# Reading a nanobody interface on a TfoX N-terminal domain

A tyrosine on the target's N-terminal helix is the landmark of this site, with leucines and glutamates along the same helix and a phenylalanine and several lysines nearby. The target is a TfoX N-terminal domain-containing protein from Bacteroidota, and the binder is a nanobody.

Target sequence: MTPAELYFTTLIELIPDAQPGKMFGALCMKMPNGKSGAMFWKDHLVVRLQGKEMEMALALSGARIFEPMEGRPMNGWVQVPFAHKNKWMAFAKQSAATAALLEKKPAKKKK

Starting nanobody: QVQLQESGGGLVQPGGSLRLSCAASGGTSRDSTLSWVRQAPGEGREWVSSIIIRSGDTFYADSVKGRFTIARDNVKNTLYLLMDSLKSDDTAVYYCAKIEFLSPFRLKTHWGQGTQVTVSS

A model of the two together, with the target as the first chain:
């Protein structure tokens, strides 16, 4: 495993309620509602961000909108290179919190 | 079996320094991460810092960056946390954790018993 992959698995263990899973055949962080909180892709952290956090992430050298297949960008998802490893925990925590809210509990039920 | 034992906690004045130690015993996978995690009274656990054993790469929470330093002594198999410029907000029980990668999707985490750090005037 690369240092980037090891650090990503550490994020899964340290972020509350996160569990390992797969998305696009790649390691990801699954939240209790089944949504992906973050993904690991070719030594990049892939996270869902919005507003100022997305702008801050895109300003980092080498960061870009996540595009797992050429011509098919995933809007709202950004890939962040391991060169910015010190930003990974903060981005992953925010992405995980946002993912946990994407399917809000229906009246009197949880998903 | 991995065992972790923290030491070096204590009472210190604001602006002071402490050095925490975590002695590790038992087998060690090369694909492991050592971490410091703290818990203040009435709060959840807060990640502080990590080091990857194989590469030596270090990682810090924004709240401690520039004030805390994580280091490891490979010969003694001991993890350190050097804490400078301590604030009252740093008061917590500090835990050492070792995260071992057993298979592609299986992690095993070992926790120490914790050491108390109290920052007060």
């Amino acid at each position: 495993m690369t240092p980037a992959e090891l650090y990503f698995t550490t994020l899964i263990e340290l972020i509350p309620d996160a569990q390992p899973g797969k998305m696009f055949g790649a390691l990801c962080m699954k939240m209790p509602n089944g949504k992906s909180g973050a993904m690991f892709w070719k030594d990049h952290l892939v996270v869902r961000l919005q507003g100022k956090e997305m702008e801050m992430a895109l300003a980092l050298s080498g960061a870009r909108i996540f595009e797992p297949m050429e011509g098919r960008p995933m809007n709202g998802w950004v890939q962040v290179p391991f060169a910015h490893k010190n930003k990974w925990m903060a981005f992953a925590k925010q992405s995980a919190a946002t993912a946990a809210l994407l399917e809000k509990k229906p009246a009197k039920k949880k998903k | 079996q991995v065992q972790l034992q923290e030491s070096g906690g204590g009472l210190v004045q604001p602006g002071g320094s402490l050095r925490l130690s975590c002695a590790a015993s038992g087998g060690t996978s090369r694909d492991s991460t050592l971490s410091w995690v703290r818990q203040a009274p009435g709060e959840g656990r807060e990640w502080v810092s990590s080091i990857i054993i194989r590469s030596g790469d270090t990682f810090y929470a924004d709240s401690v960056k520039g004030r805390f330093t994580i280091a490891r002594d490979n010969v003694k198999n001991t993890l350190y946390l050097l804490m400078d410029s301590l604030k009252s907000d740093d008061t917590a029980v500090y835990y050492c954790a070792k995260i071992e990668f057993l298979s592609p999707f299986r992690l095993k985490t070992h926790w120490g018993q914790g050491t108390q750090v109290t920052v007060s005037s």

All structures and mutation effects here come from computational predictions, not measurements. Numbering runs sequentially along each chain, with no antibody scheme. Each mutant is built on and compared with the reference, meaning the best design so far.

## The N-terminal helix

The first mutant combines D to Y at position 31 in CDR1 with F to V at position 101 in CDR3, and the modelled interface improves greatly. Binder D31 lies against target L6, whereas Y31 lies against M1. V101 keeps the phenylalanine's contacts with target M1 and T9. Removing a charge from a greasy surface and trimming a bulky ring could both help, but their effects can't be separated. Both mutations are carried forward.

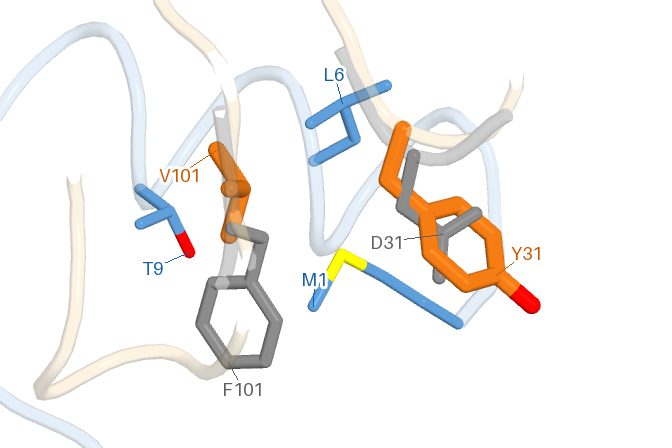
D to Y at position 31 and F to V at position 101, with old side chains gray, new ones orange, and target M1, L6 and T9 blue. Each close-up shows one of several predicted models, with close polar atoms joined by dashes; the description keeps to bonds found in a majority of the models.

T to R at position 109 in CDR3 is predicted to impair binding. The threonine hydrogen-bonds to target E13, while arginine forms a salt bridge with E13 and a hydrogen bond to its backbone. That looks attractive, but ordering and desolvating a long, charged side chain may cost more than it returns. T109 stays.

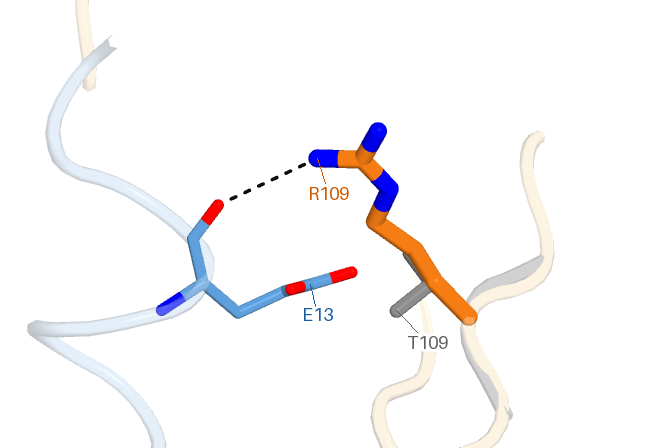
T to R at position 109, beside target E13.

With S to M at position 32 and T to H at position 109, the modelled interface deteriorates sharply. Binder residue 32 only grazes target L6 in either form. H109 keeps a hydrogen bond to target E13 and also rests against it, and binder Y31 gains contact with L6. These contacts don't explain the loss, and neither mutation is kept.

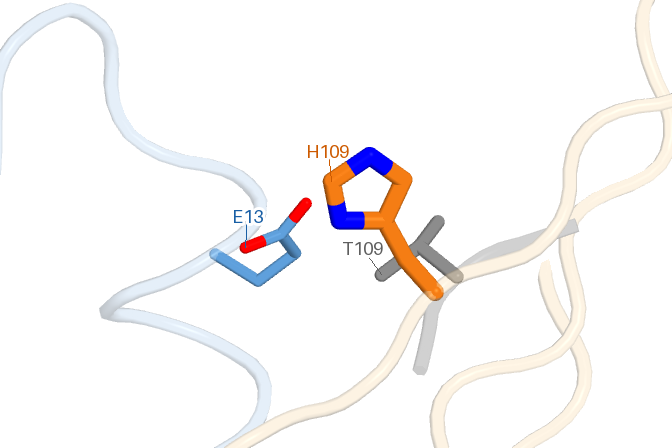
T to H at position 109, beside target E13.

V to L at position 101 is computed to be strongly unfavorable. Valine touches target M1 and T9, but leucine retains only M1. Elsewhere, binder Y31 picks up target L6 and binder F105 loses target G21. A short, beta-branched side chain probably seats CDR3 better against the helix, and V101 remains.

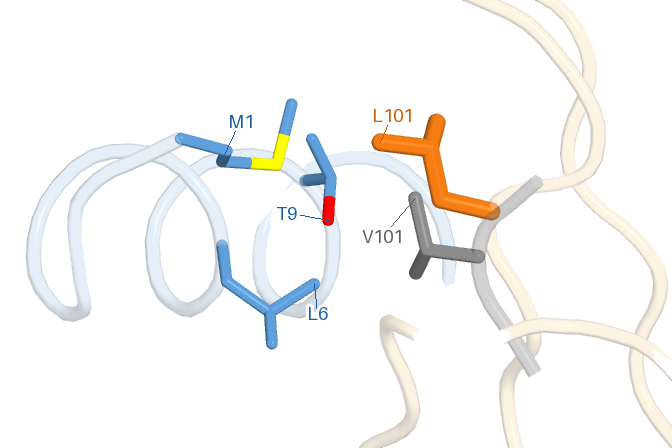
V to L at position 101, with target M1, L6 and T9.

## The aromatic patch and the strands

A mutant with F to W at position 59 in CDR2 and F to Y at position 105 in CDR3 is predicted to bind much more weakly. Binder F59 sits against target Y7, F82 and K85, and tryptophan loses F82. On the target's strands, Y105 keeps G21, K22 and L27 but loses P20. The salt bridge from binder D57 to target K85 also goes, as does the contact of binder I99 with target L14. The disturbance thus seems to spread beyond the mutated residues, and the pair is dropped.

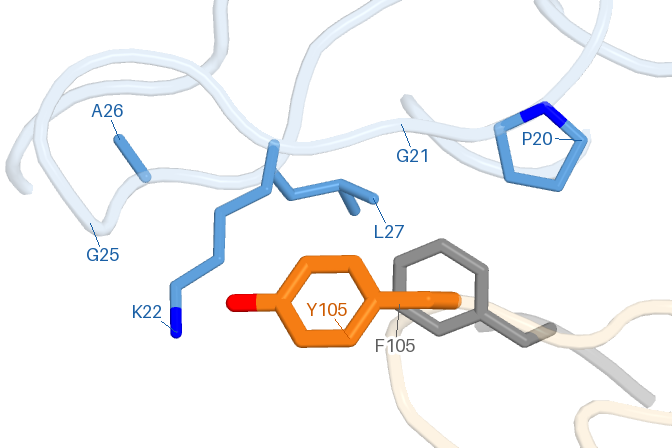
F to Y at position 105, with target P20, G21, K22 and L27.

Pairing D to E at position 57 with F to L at position 59 is computed to be unfavorable. E57 preserves the salt bridge to target K85 and reaches F82, while L59 holds Y7 and K85 but lets go of F82. Leucine may be a poor substitute for a flat ring between aromatic neighbors, although the glutamate could also contribute. The reference stands.

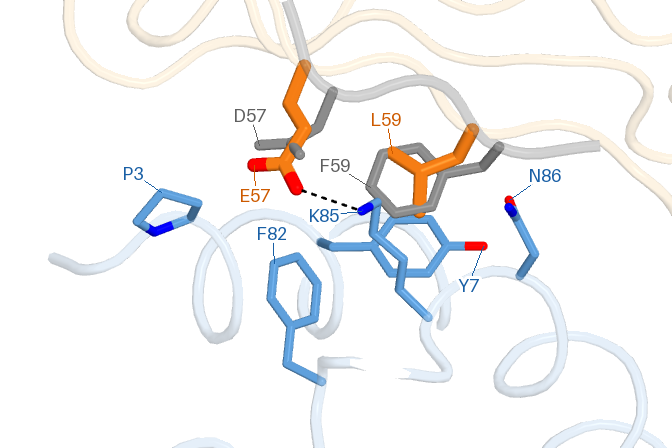
D to E at position 57 and F to L at position 59, near target Y7, F82 and K85.

F to Y at position 105, on its own, leaves predicted binding about the same. Either ring covers target P20, G21, K22 and L27, though the mutant loses a backbone hydrogen bond between binder Y60 and target N86. This points to W59 as the likelier problem in the earlier pairing. F105 is retained.

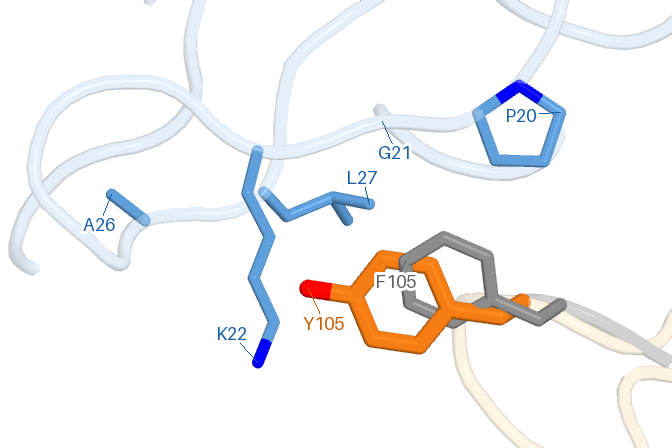
F to Y at position 105, alongside target P20, G21, K22, A26 and L27.

D to Y at position 57 is predicted to impair binding severely. The aspartate pairs with target K85, but the mutant can't be placed reliably, so its contacts are unknown. A large, rigid ring may not fit here, and the result doesn't establish that the charge is needed. The mutation is discarded.

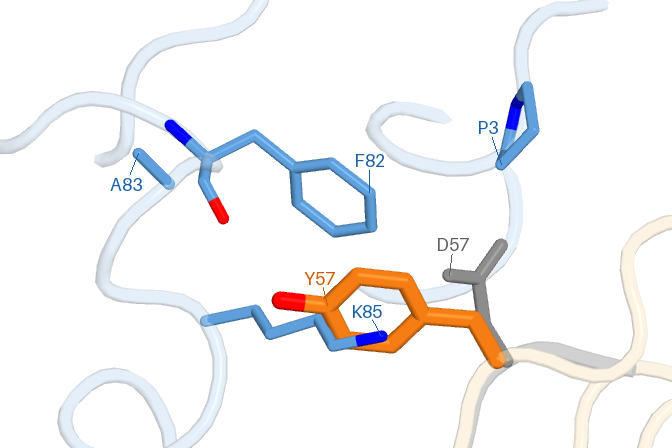
D to Y at position 57, overlaid on the reference pose near target P3, F82 and K85.

Combining Y to W at position 31 with F to I at position 105 makes little difference to predicted binding. W31 meets target M1 as the tyrosine does. I105 keeps target G21 and K22 while giving up P20 and L27. Both positions appear tolerant, unless opposite effects cancel, and the reference is unchanged.

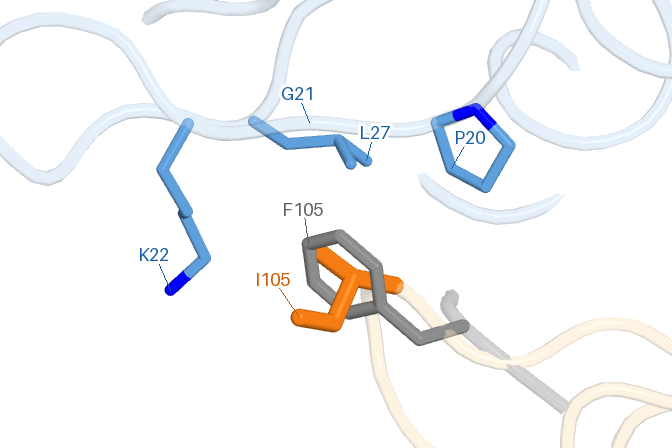
F to I at position 105, with target P20, G21, K22 and L27.

## The helix glutamates and the CDR2 flank

When the mutation is L to S at position 107 in CDR3, the modelled interface improves. Leucine contacts target T9 and E13, and serine touches only E13. Both partners are polar, so a small hydroxyl side chain plausibly suits them better than a hydrocarbon that screens them from water. S107 joins the reference.

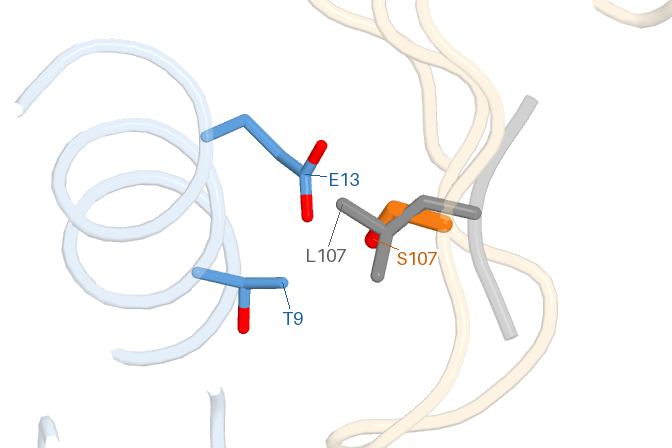
L to S at position 107, beside target T9 and E13.

S to Y at position 50 together with F to M at position 59 is computed to be highly unfavorable. Binder S50 only brushes target Y7 and L14, while Y50 presses on L14. M59 keeps Y7 but exchanges F82 and K85 for N86.

The neighbors rearrange too. Binder I52 moves from target P3 and L6 to Y7, binder D57 gains a hydrogen bond to Y7, and binder Y31 takes up contact with target L6 as T33 loses it. The new contacts apparently fail to replace the original packing. Neither mutation can be blamed alone, and neither is kept.

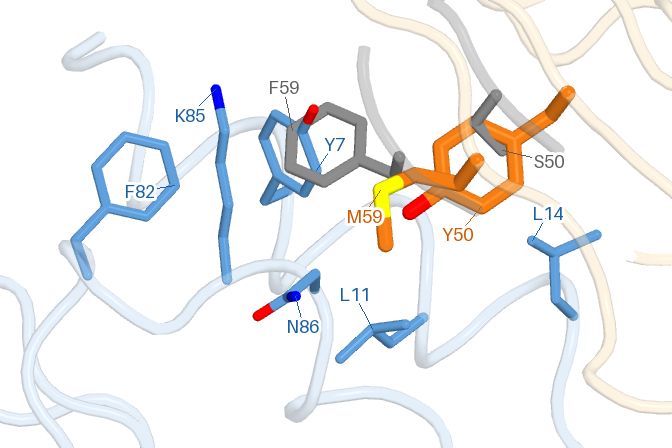
S to Y at position 50 and F to M at position 59, among target Y7, L14, F82, K85 and N86.

A mutant carrying S to A at position 29, D to I at position 57 and P to R at position 104 is predicted to bind more tightly. Binder residue 29 has no consistent target contact before or after. I57 trades the salt bridge with target K85 for packing against P3 and K85, a reminder that lysine offers a hydrocarbon stem as well as a charge. In CDR3, P104 touches target M1 and L27, whereas R104 forms a salt bridge with E5.

Binder Y31, V37 and W47 gain contacts with target L6, L14 and Y7, respectively, while binder T33, V101 and F105 lose packing against T10, L6 and P20. The new ion pair and the isoleucine are both plausible contributors, but neither is tested alone. All three mutations enter the reference.

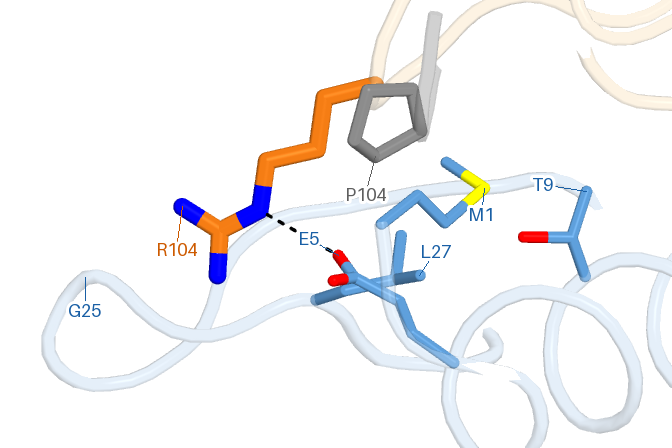
P to R at position 104, with target M1, E5 and L27.

## Around target L6 and Y7

S to L at position 32 is computed to be roughly neutral. Like serine, leucine hardly reaches target L6. Binder V101 regains L6, while binder V37 and W47 lose target L14 and Y7. The extra hydrophobic surface seems to find no partner, and S32 stays.

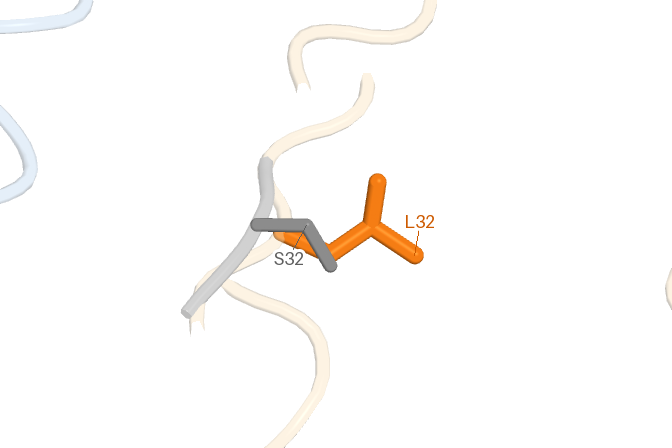
S to L at position 32, with no target residue near enough to draw.

With S to I at position 32 and F to W at position 59, the modelled interface deteriorates greatly. I32 makes no lasting target contact, and W59 again keeps target Y7 and K85 but loses F82. The nanobody shifts, and the backbone hydrogen bond between binder T58 and target K85 disappears. Since leucine is tolerated at position 32, the larger ring at 59 is the likelier cause. Both mutations are dropped.

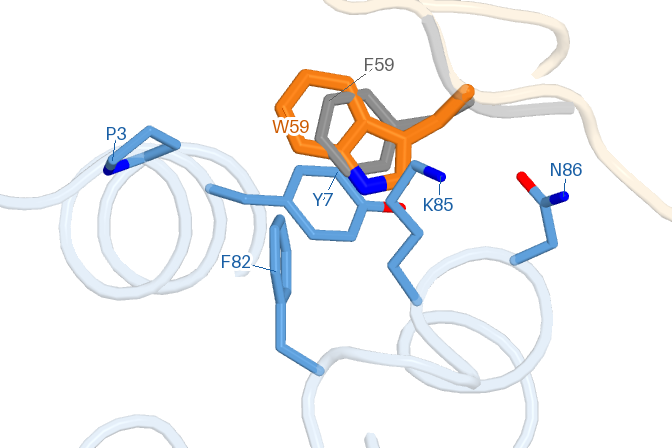
F to W at position 59, near target Y7, F82 and K85.

T to S at position 33 in CDR1 leaves predicted binding essentially level. Serine keeps the hydrogen bond to target T10 but loses the threonine's contact with L6, suggesting that the hydroxyl matters more than the methyl. The reference keeps T33.

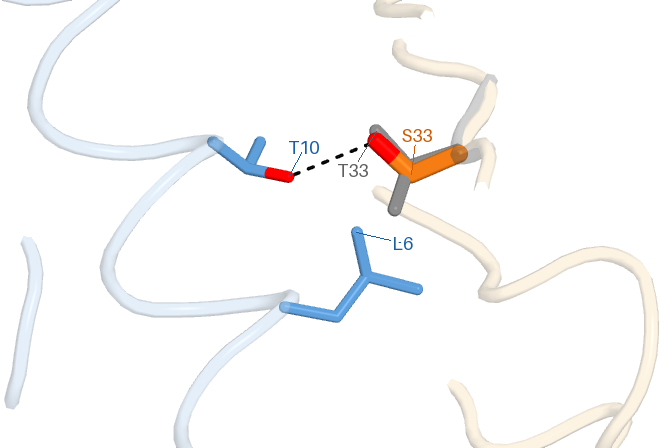
T to S at position 33, beside target L6 and T10.

F to R at position 59 is predicted to weaken binding drastically. Phenylalanine nestles against target Y7, F82 and K85, whereas the arginine mutant has no dependable placement from which to read contacts. Losing the ring and bringing a positive charge near K85 could both hurt. F59 stays.

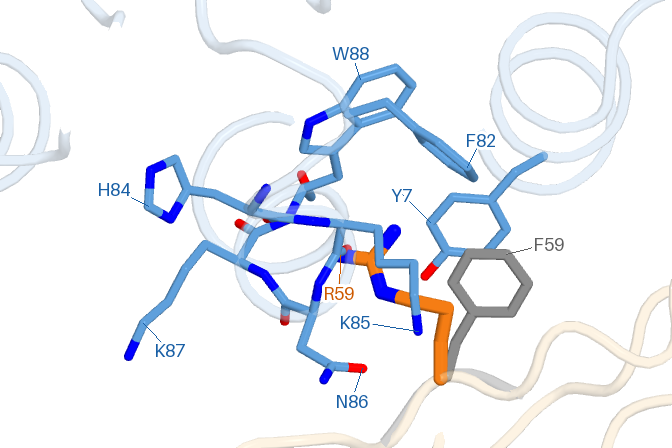
F to R at position 59, overlaid on the reference pose near target Y7, F82, K85 and K87.

## The whole interface

The best design carries A29, Y31, I57, V101, R104 and S107, and is predicted to bind much more tightly than the starting nanobody, with a confidently modelled interface.

Final sequence: QVQLQESGGGLVQPGGSLRLSCAASGGTARYSTLSWVRQAPGEGREWVSSIIIRSGITFYADSVKGRFTIARDNVKNTLYLLMDSLKSDDTAVYYCAKIEVLSRFRSKTHWGQGTQVTVSS

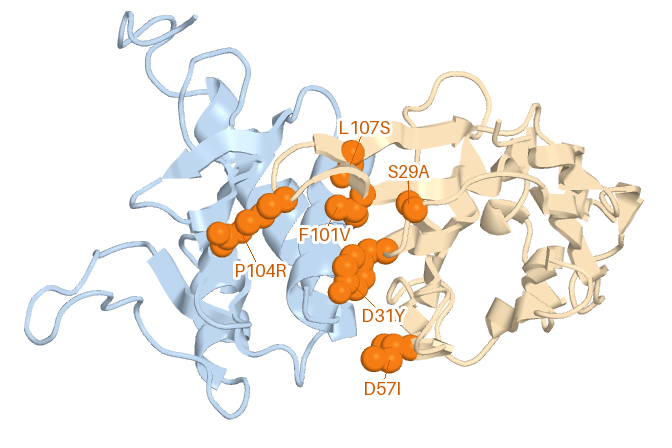
The final complex, with the target pale blue, the binder pale orange and side chains that differ from the start as orange spheres.

The predictions favor phenylalanine at binder position 59, against target Y7, F82 and K85. Every mutant replacing it fares worse, although only arginine is tested alone. Along the helix they favor compact side chains: valine at 101 against target M1 and T9, and small polar residues at 107 and 109 beside E13. Either serine or threonine at 33 supplies the hydrogen bond to target T10. An aromatic at 31, isoleucine at 57 and arginine at 104 facing target E5 are supported only as parts of combinations.

Unmutated residues complete the modelled interface. Binder V37, W47, I52, I99 and W111 provide hydrophobic packing, the backbones of T58 and Y60 bond to target K85 and N86, and binder D62 pairs with target K87.

The substitutions tried at 32 and 105 offer no predicted gain. The predictions argue against tyrosine at 57, leucine at 101 and large side chains at 109, even where a bigger residue appears to add an interaction.